Target, a bacterial BRCT domain-containing protein (possibly one domain of it): MNPELSSQGSSIKRIGNPAGKLLGEVIVFTGALNLTRNEAANLAADLGCSVDQNVTKKTTILVVGSQDSHKLAGNEKSSKHRKAEQLIASGQNIKIIYEHDFQELVSTL

Starting binder, a nanobody: QVQLVESGGGLVRPGGSLRLSCAASGSISSMNALGWYRQAPGKQRELVARINRKGRTYYADSVKGRFTISRDNAKNAVYLQMNSLKPEDTAVYYCNAFDVRSLGYDYWGQGTQVTVSS

The nanobody's three binding loops, CDR1 to CDR3, meet a site made of the target's Pro18–Glu25 loop, a strand bearing Lys95 and Ile97, and a helix bearing Leu105. Residues are numbered sequentially along each chain, not by an antibody scheme. All structures and binding effects here are computed estimates that experiments would have to confirm.

Each variant mutates the template, the best binder so far.

## Positions 98 and 103

What is the verdict on phenylalanine 98 to isoleucine with leucine 103 to threonine?

Result: Predicted to be detrimental. In the template's CDR3, Phe98 rests against target Lys21, Leu22 and Leu105, and Leu103 against target Asp101. The variant has no reliable docking position. Both new side chains are smaller, so they may cover too little surface.

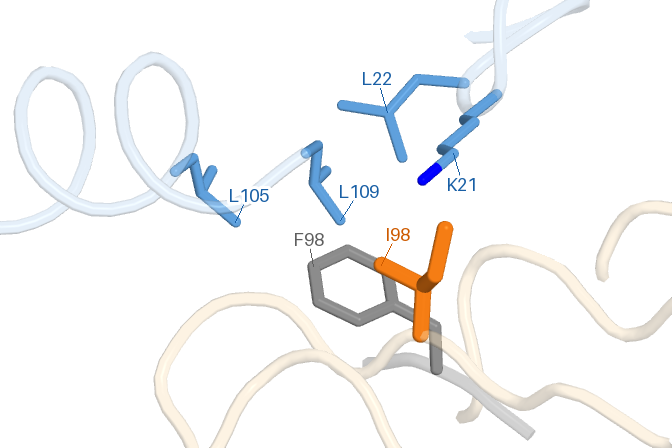
Phenylalanine 98 to isoleucine near target Lys21, Leu22 and Leu105, with the old side chain gray, the new one orange and target residues blue. Here and below, any dashes link polar atoms that lie close in one sampled model; the text goes by what most predictions agree on, which may be fewer bonds.

## Positions 52 and 99

Do asparagine 52 to aspartate and aspartate 99 to alanine make the binder stickier?

Result: No, far less sticky in the prediction. Asn52 in CDR2 hydrogen-bonds to the target's Leu23 backbone, and Asp99 in CDR3 forms a salt bridge with target Lys95. The variant cannot be placed with confidence. A charge beside the target loop may be costly, but the mutations' effects cannot be separated.

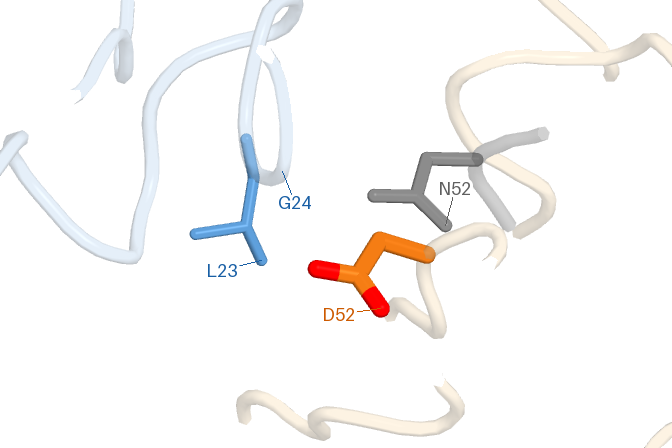
Asparagine 52 to aspartate near target Leu23 and Gly24.

## Positions 32 and 101

Could asparagine 32 to tyrosine with arginine 101 to leucine boost affinity?

Result: No, predicted binding falls sharply. Asn32 in CDR1 touches target Leu22 and hydrogen-bonds to Glu25 and Lys95, while the binder's Arg101 in CDR3 lies along that lysine. No dependable complex emerges. A tyrosine ring may be too large for the spot the small amide fills.

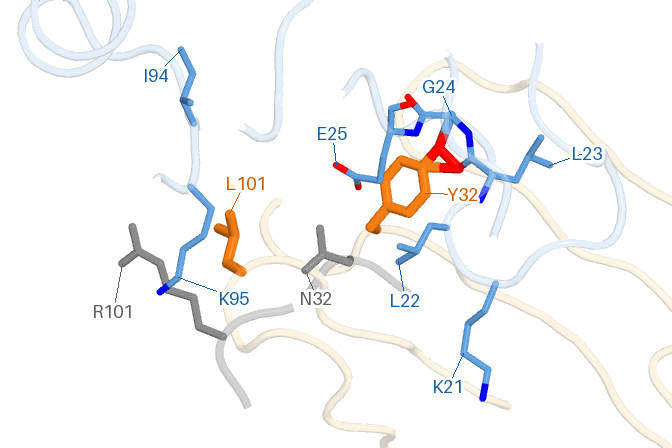
Asparagine 32 to tyrosine and arginine 101 to leucine, with target Leu22, Glu25 and Lys95.

## Positions 33 and 52

What is the verdict on alanine 33 to isoleucine with asparagine 52 to serine?

Result: Detrimental, by the computed estimate. Ala33 in CDR1 only grazes target Lys21, whereas isoleucine presses against Lys21, Leu22 and Leu23. Ser52 gives up the bond to the Leu23 backbone and just brushes the loop. The binder's Asn32 loses its Leu22 contact and its hydrogen bond to Lys95, so added bulk at 33 may displace its neighbor.

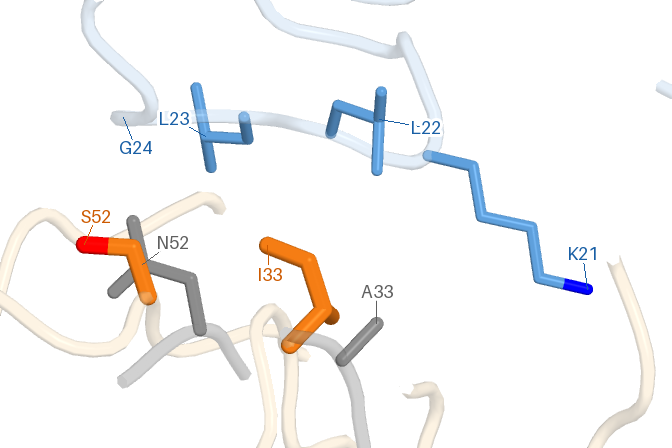
Alanine 33 to isoleucine and asparagine 52 to serine beside target Lys21 to Gly24.

## Positions 33 and 103

Do alanine 33 to glycine and leucine 103 to isoleucine make the binder stickier?

Result: No, it is modelled as less sticky. Glycine removes the methyl group near target Lys21, and isoleucine reshapes the side chain that meets target Asp101. Glycine might loosen CDR1, but the variant's placement is too uncertain for contacts to explain the loss.

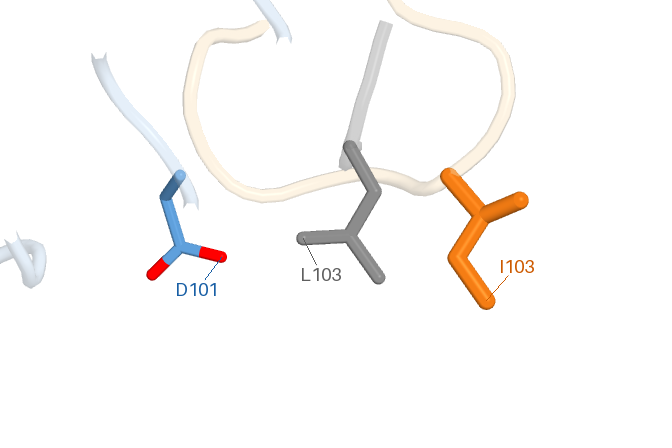
Leucine 103 to isoleucine near target Asp101.

## Positions 33 and 56

Could alanine 33 to methionine with arginine 56 to threonine boost affinity?

Result: No, binding is expected to drop. Ala33 sits at the edge of target Lys21, and Arg56 in CDR2 lies against target Leu23. The variant finds no convincing fit. Methionine may crowd the loop, or the shorter threonine may leave Leu23 exposed.

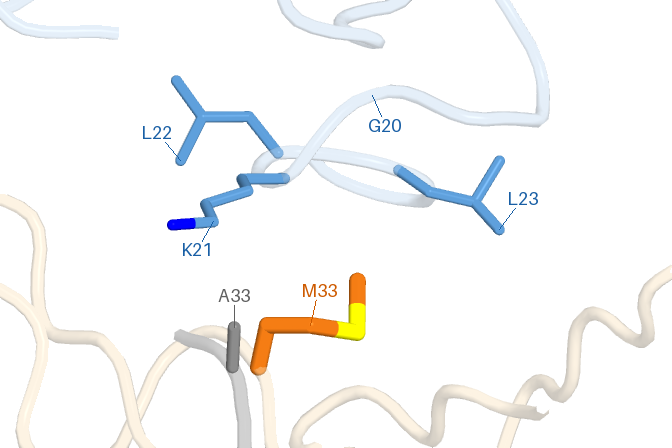
Alanine 33 to methionine beside target Gly20 to Leu23.

## Positions 50 and 52

What is the verdict on arginine 50 to tyrosine with asparagine 52 to isoleucine?

Result: Predicted to be strongly detrimental. Arg50 in CDR2 hydrogen-bonds to the backbone of target Ala19 and Gly20 and leans on Gly20 and Lys21, while Asn52 bonds to the Leu23 backbone. How the variant docks is unresolved. A rigid ring and a branched side chain may together fit poorly against this loop.

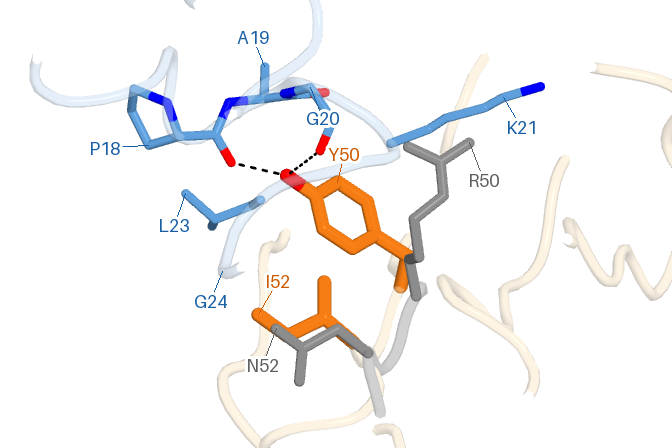
Arginine 50 to tyrosine and asparagine 52 to isoleucine along target Ala19, Gly20, Lys21 and Leu23.

## Positions 32 and 58

Do asparagine 32 to arginine and tyrosine 58 to asparagine make the binder stickier?

Result: No, predicted stickiness drops steeply. Asn32 links target Glu25 and Lys95, and Tyr58 in CDR2 covers target Pro18 and Ala19. No trustworthy arrangement is found. Arginine would bring length and positive charge close to Lys95, while asparagine lacks the flat ring that suits a proline.

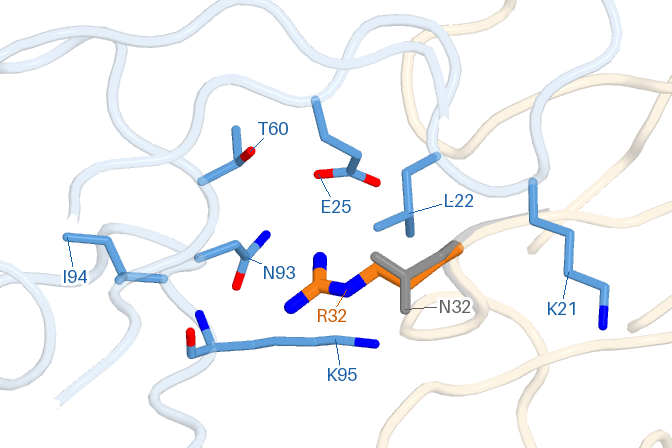
Asparagine 32 to arginine near target Glu25 and Lys95, with the variant laid onto the template's pose.

## Positions 52 and 101

Could asparagine 52 to arginine with arginine 101 to lysine boost affinity?

Result: No, computed binding is much weaker, with no credible docking position. Lysine keeps the charge of the binder's Arg101 beside target Lys95. The more drastic mutation is at 52, where a long, charged side chain may not fit in place of the amide bonded to target Leu23.

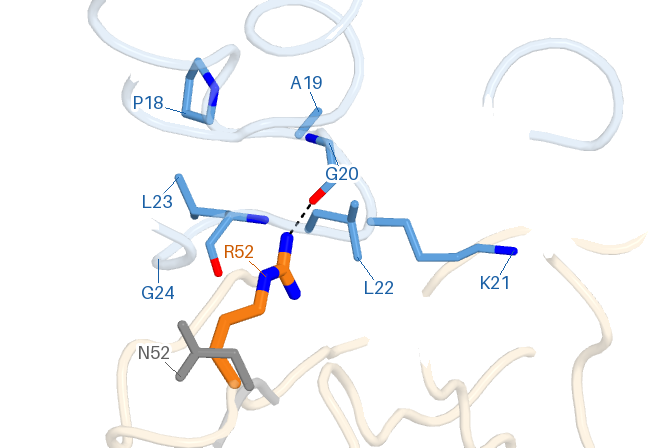
Asparagine 52 to arginine along target Pro18 to Gly24.

## Positions 52 and 56

What is the verdict on asparagine 52 to serine with arginine 56 to isoleucine?

Result: Predicted to be beneficial, and this variant becomes the template. Ser52 only skims target Leu23, so the asparagine's backbone bond is dispensable here. Ile56 keeps the Leu23 contact with a wholly nonpolar side chain, plausibly a better partner for leucine. The binder's Arg53 gains a hydrogen bond to target Asn93. Ser52 also appears in the weaker Ile33 variant, so its effect depends on the accompanying mutation or is outweighed by it.

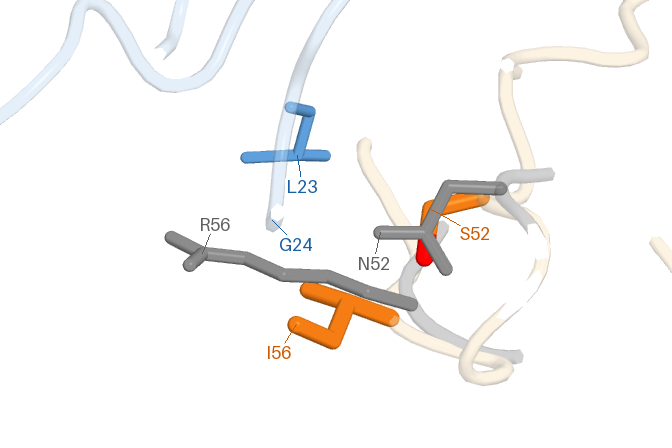
Arginine 56 to isoleucine and asparagine 52 to serine near target Leu23 and Gly24.

## Positions 32 and 53

Do asparagine 32 to lysine and arginine 53 to isoleucine make the binder stickier?

Result: No, it is expected to be far less sticky. Asn32 hydrogen-bonds to target Glu25 and Lys95. Arg53 in CDR2 forms a salt bridge with Glu25 and bonds to Asn93 and the Thr60 backbone. The variant has no well-defined binding mode, perhaps because both of these partners for Glu25 are replaced at once.

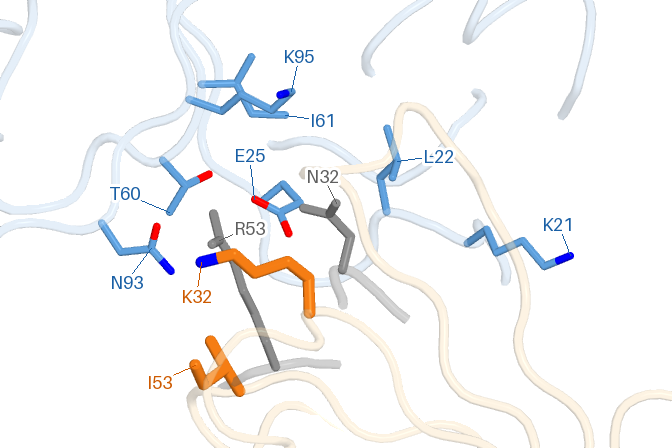
Asparagine 32 to lysine and arginine 53 to isoleucine, with target Glu25, Thr60, Asn93 and Lys95.

## Positions 33 and 99

Could alanine 33 to valine with aspartate 99 to glutamate boost affinity?

Result: No, modelled binding weakens. Val33 touches target Lys21 as alanine does, while Glu99 keeps its charge but has no lasting target contact. The binder's Ser30 and Asn32 lose their hydrogen bonds to Lys95, and Asn32 leaves Leu22. As with isoleucine, a branched residue at 33 may nudge CDR1 aside.

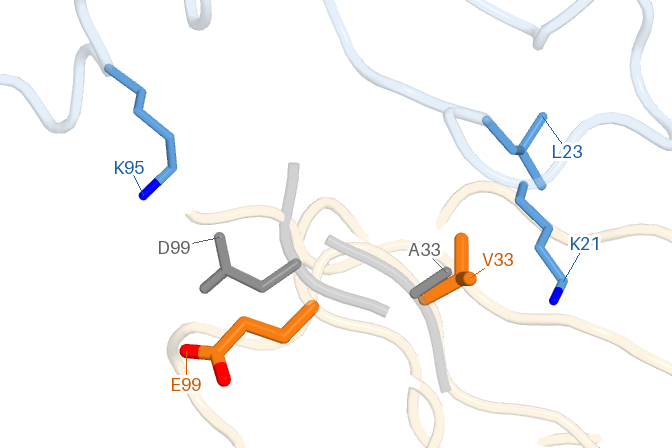
Alanine 33 to valine and aspartate 99 to glutamate, with target Lys21, Leu23 and Lys95.

## Positions 30 and 58

What is the verdict on serine 30 to methionine with tyrosine 58 to histidine?

Result: Detrimental in the prediction. Position 30 in CDR1 trades a backbone hydrogen bond with target Lys95 for packing against Asn93. His58 still meets target Pro18 and Ala19, though its smaller, more polar ring may cover them less well. The binder's Arg53 loses its bond to Asn93, and Val100 its contact with Ile97.

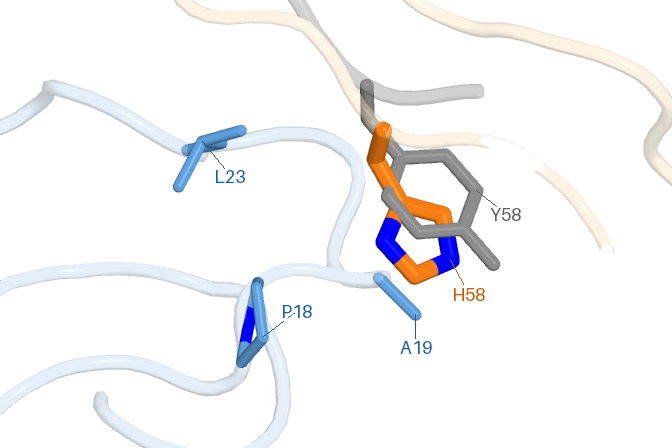
Tyrosine 58 to histidine near target Pro18 and Ala19.

## Positions 33 and 101

Do alanine 33 to serine and arginine 101 to leucine make the binder stickier?

Result: Yes, it is predicted to be stickier, and both mutations join the template. Ser33 adds a hydrogen bond to the target's Lys21 backbone with little extra bulk. Leu101 lies against target Lys95 as arginine did, without a potentially repelling charge. Framework Leu47 now reaches target Ala19, although Arg53 loses its Asn93 bond. Leu101 is evidently tolerated here, which casts suspicion on Tyr32 in their earlier pairing.

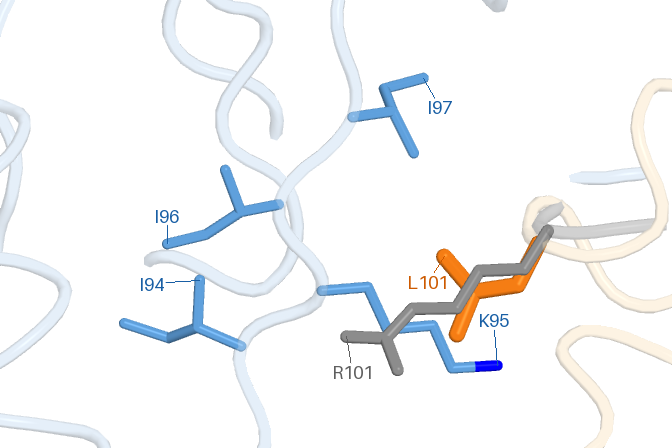
Arginine 101 to leucine near target Lys95 and Ile97.

## Positions 32 and 103

Could asparagine 32 to leucine with leucine 103 to proline boost affinity?

Result: No, the computed affinity falls. Leu32 still touches target Leu22 and Lys95 but cannot hydrogen-bond to Glu25 or Lys95. Pro103 leaves target Asp101 and may reshape CDR3: the binder's Val100 and Leu101 come off Lys95, while its Tyr105 meets target Leu105 and Thr108. Ser33 also loses its backbone bond to Lys21.

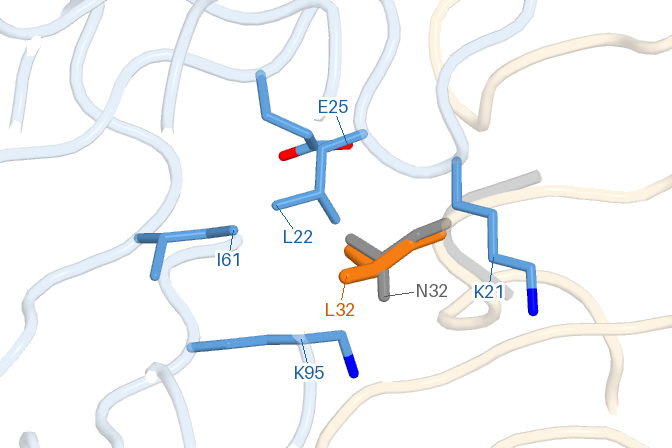
Asparagine 32 to leucine among target Leu22, Glu25 and Lys95.

## Positions 50 and 99

What is the verdict on arginine 50 to isoleucine with aspartate 99 to serine?

Result: Computed to be beneficial, and both mutations are kept. Ile50 gives up the bonds to the target's Ala19 and Gly20 backbone and nestles against Lys21 and Leu23. Ser99 drops the Lys95 salt bridge and only brushes target Leu105, and Ser30 and Asn32 also release Lys95. Meanwhile Ser33 and framework Tyr37 gain packing on Lys21, and Phe98 reaches Thr108. Closer packing and one less positive charge near Lys21 may outweigh the lost polar bonds.

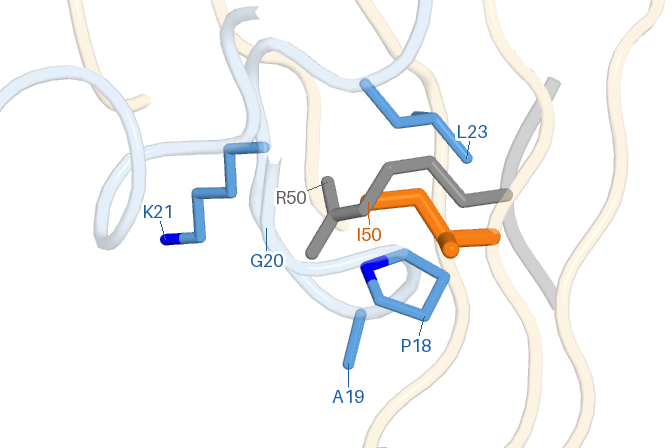
Arginine 50 to isoleucine beside target Ala19, Gly20, Lys21 and Leu23.

## What this target wants

The best design overall: QVQLVESGGGLVRPGGSLRLSCAASGSISSMNSLGWYRQAPGKQRELVAIISRKGITYYADSVKGRFTISRDNAKNAVYLQMNSLKPEDTAVYYCNAFSVLSLGYDYWGQGTQVTVSS

It carries Ser33, Ile50, Ser52, Ile56, Ser99 and Leu101. Its interface is modelled with confidence, and its predicted binding is far better than the starting nanobody's.

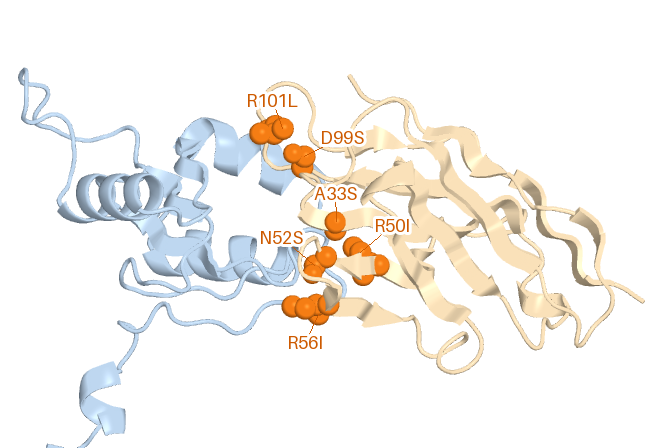
The whole final complex, target pale blue and binder pale orange, with side chains that differ from the start as orange spheres.

Because mutations come in pairs, preferences at single positions are inferences. The predictions favor surrounding target Lys21, with binder Ser33 bonding to its backbone, Tyr37, Ile50 and Phe98 packing against it, and Asp106 pairing with its charge. They favor nonpolar cover nearby: binder Phe98 and Val100 on Leu22 and Leu105, Tyr105 on the helix, Ile50 and a small Ser52 on Leu23, and Tyr58 and Leu47 at the Pro18–Ala19 end. Target Glu25 appears to want polar partners, binder Asn32 and Arg53. Target Lys95 can do without a salt bridge, and uncharged residues at binder positions 50, 56, 99 and 101 are compatible with better predicted binding.

The predictions argue against replacing binder Asn32, placing glycine or larger nonpolar residues at 33, putting charge or bulk at 52, shrinking the aromatic side chains at 58 and 98, and replacing Leu103.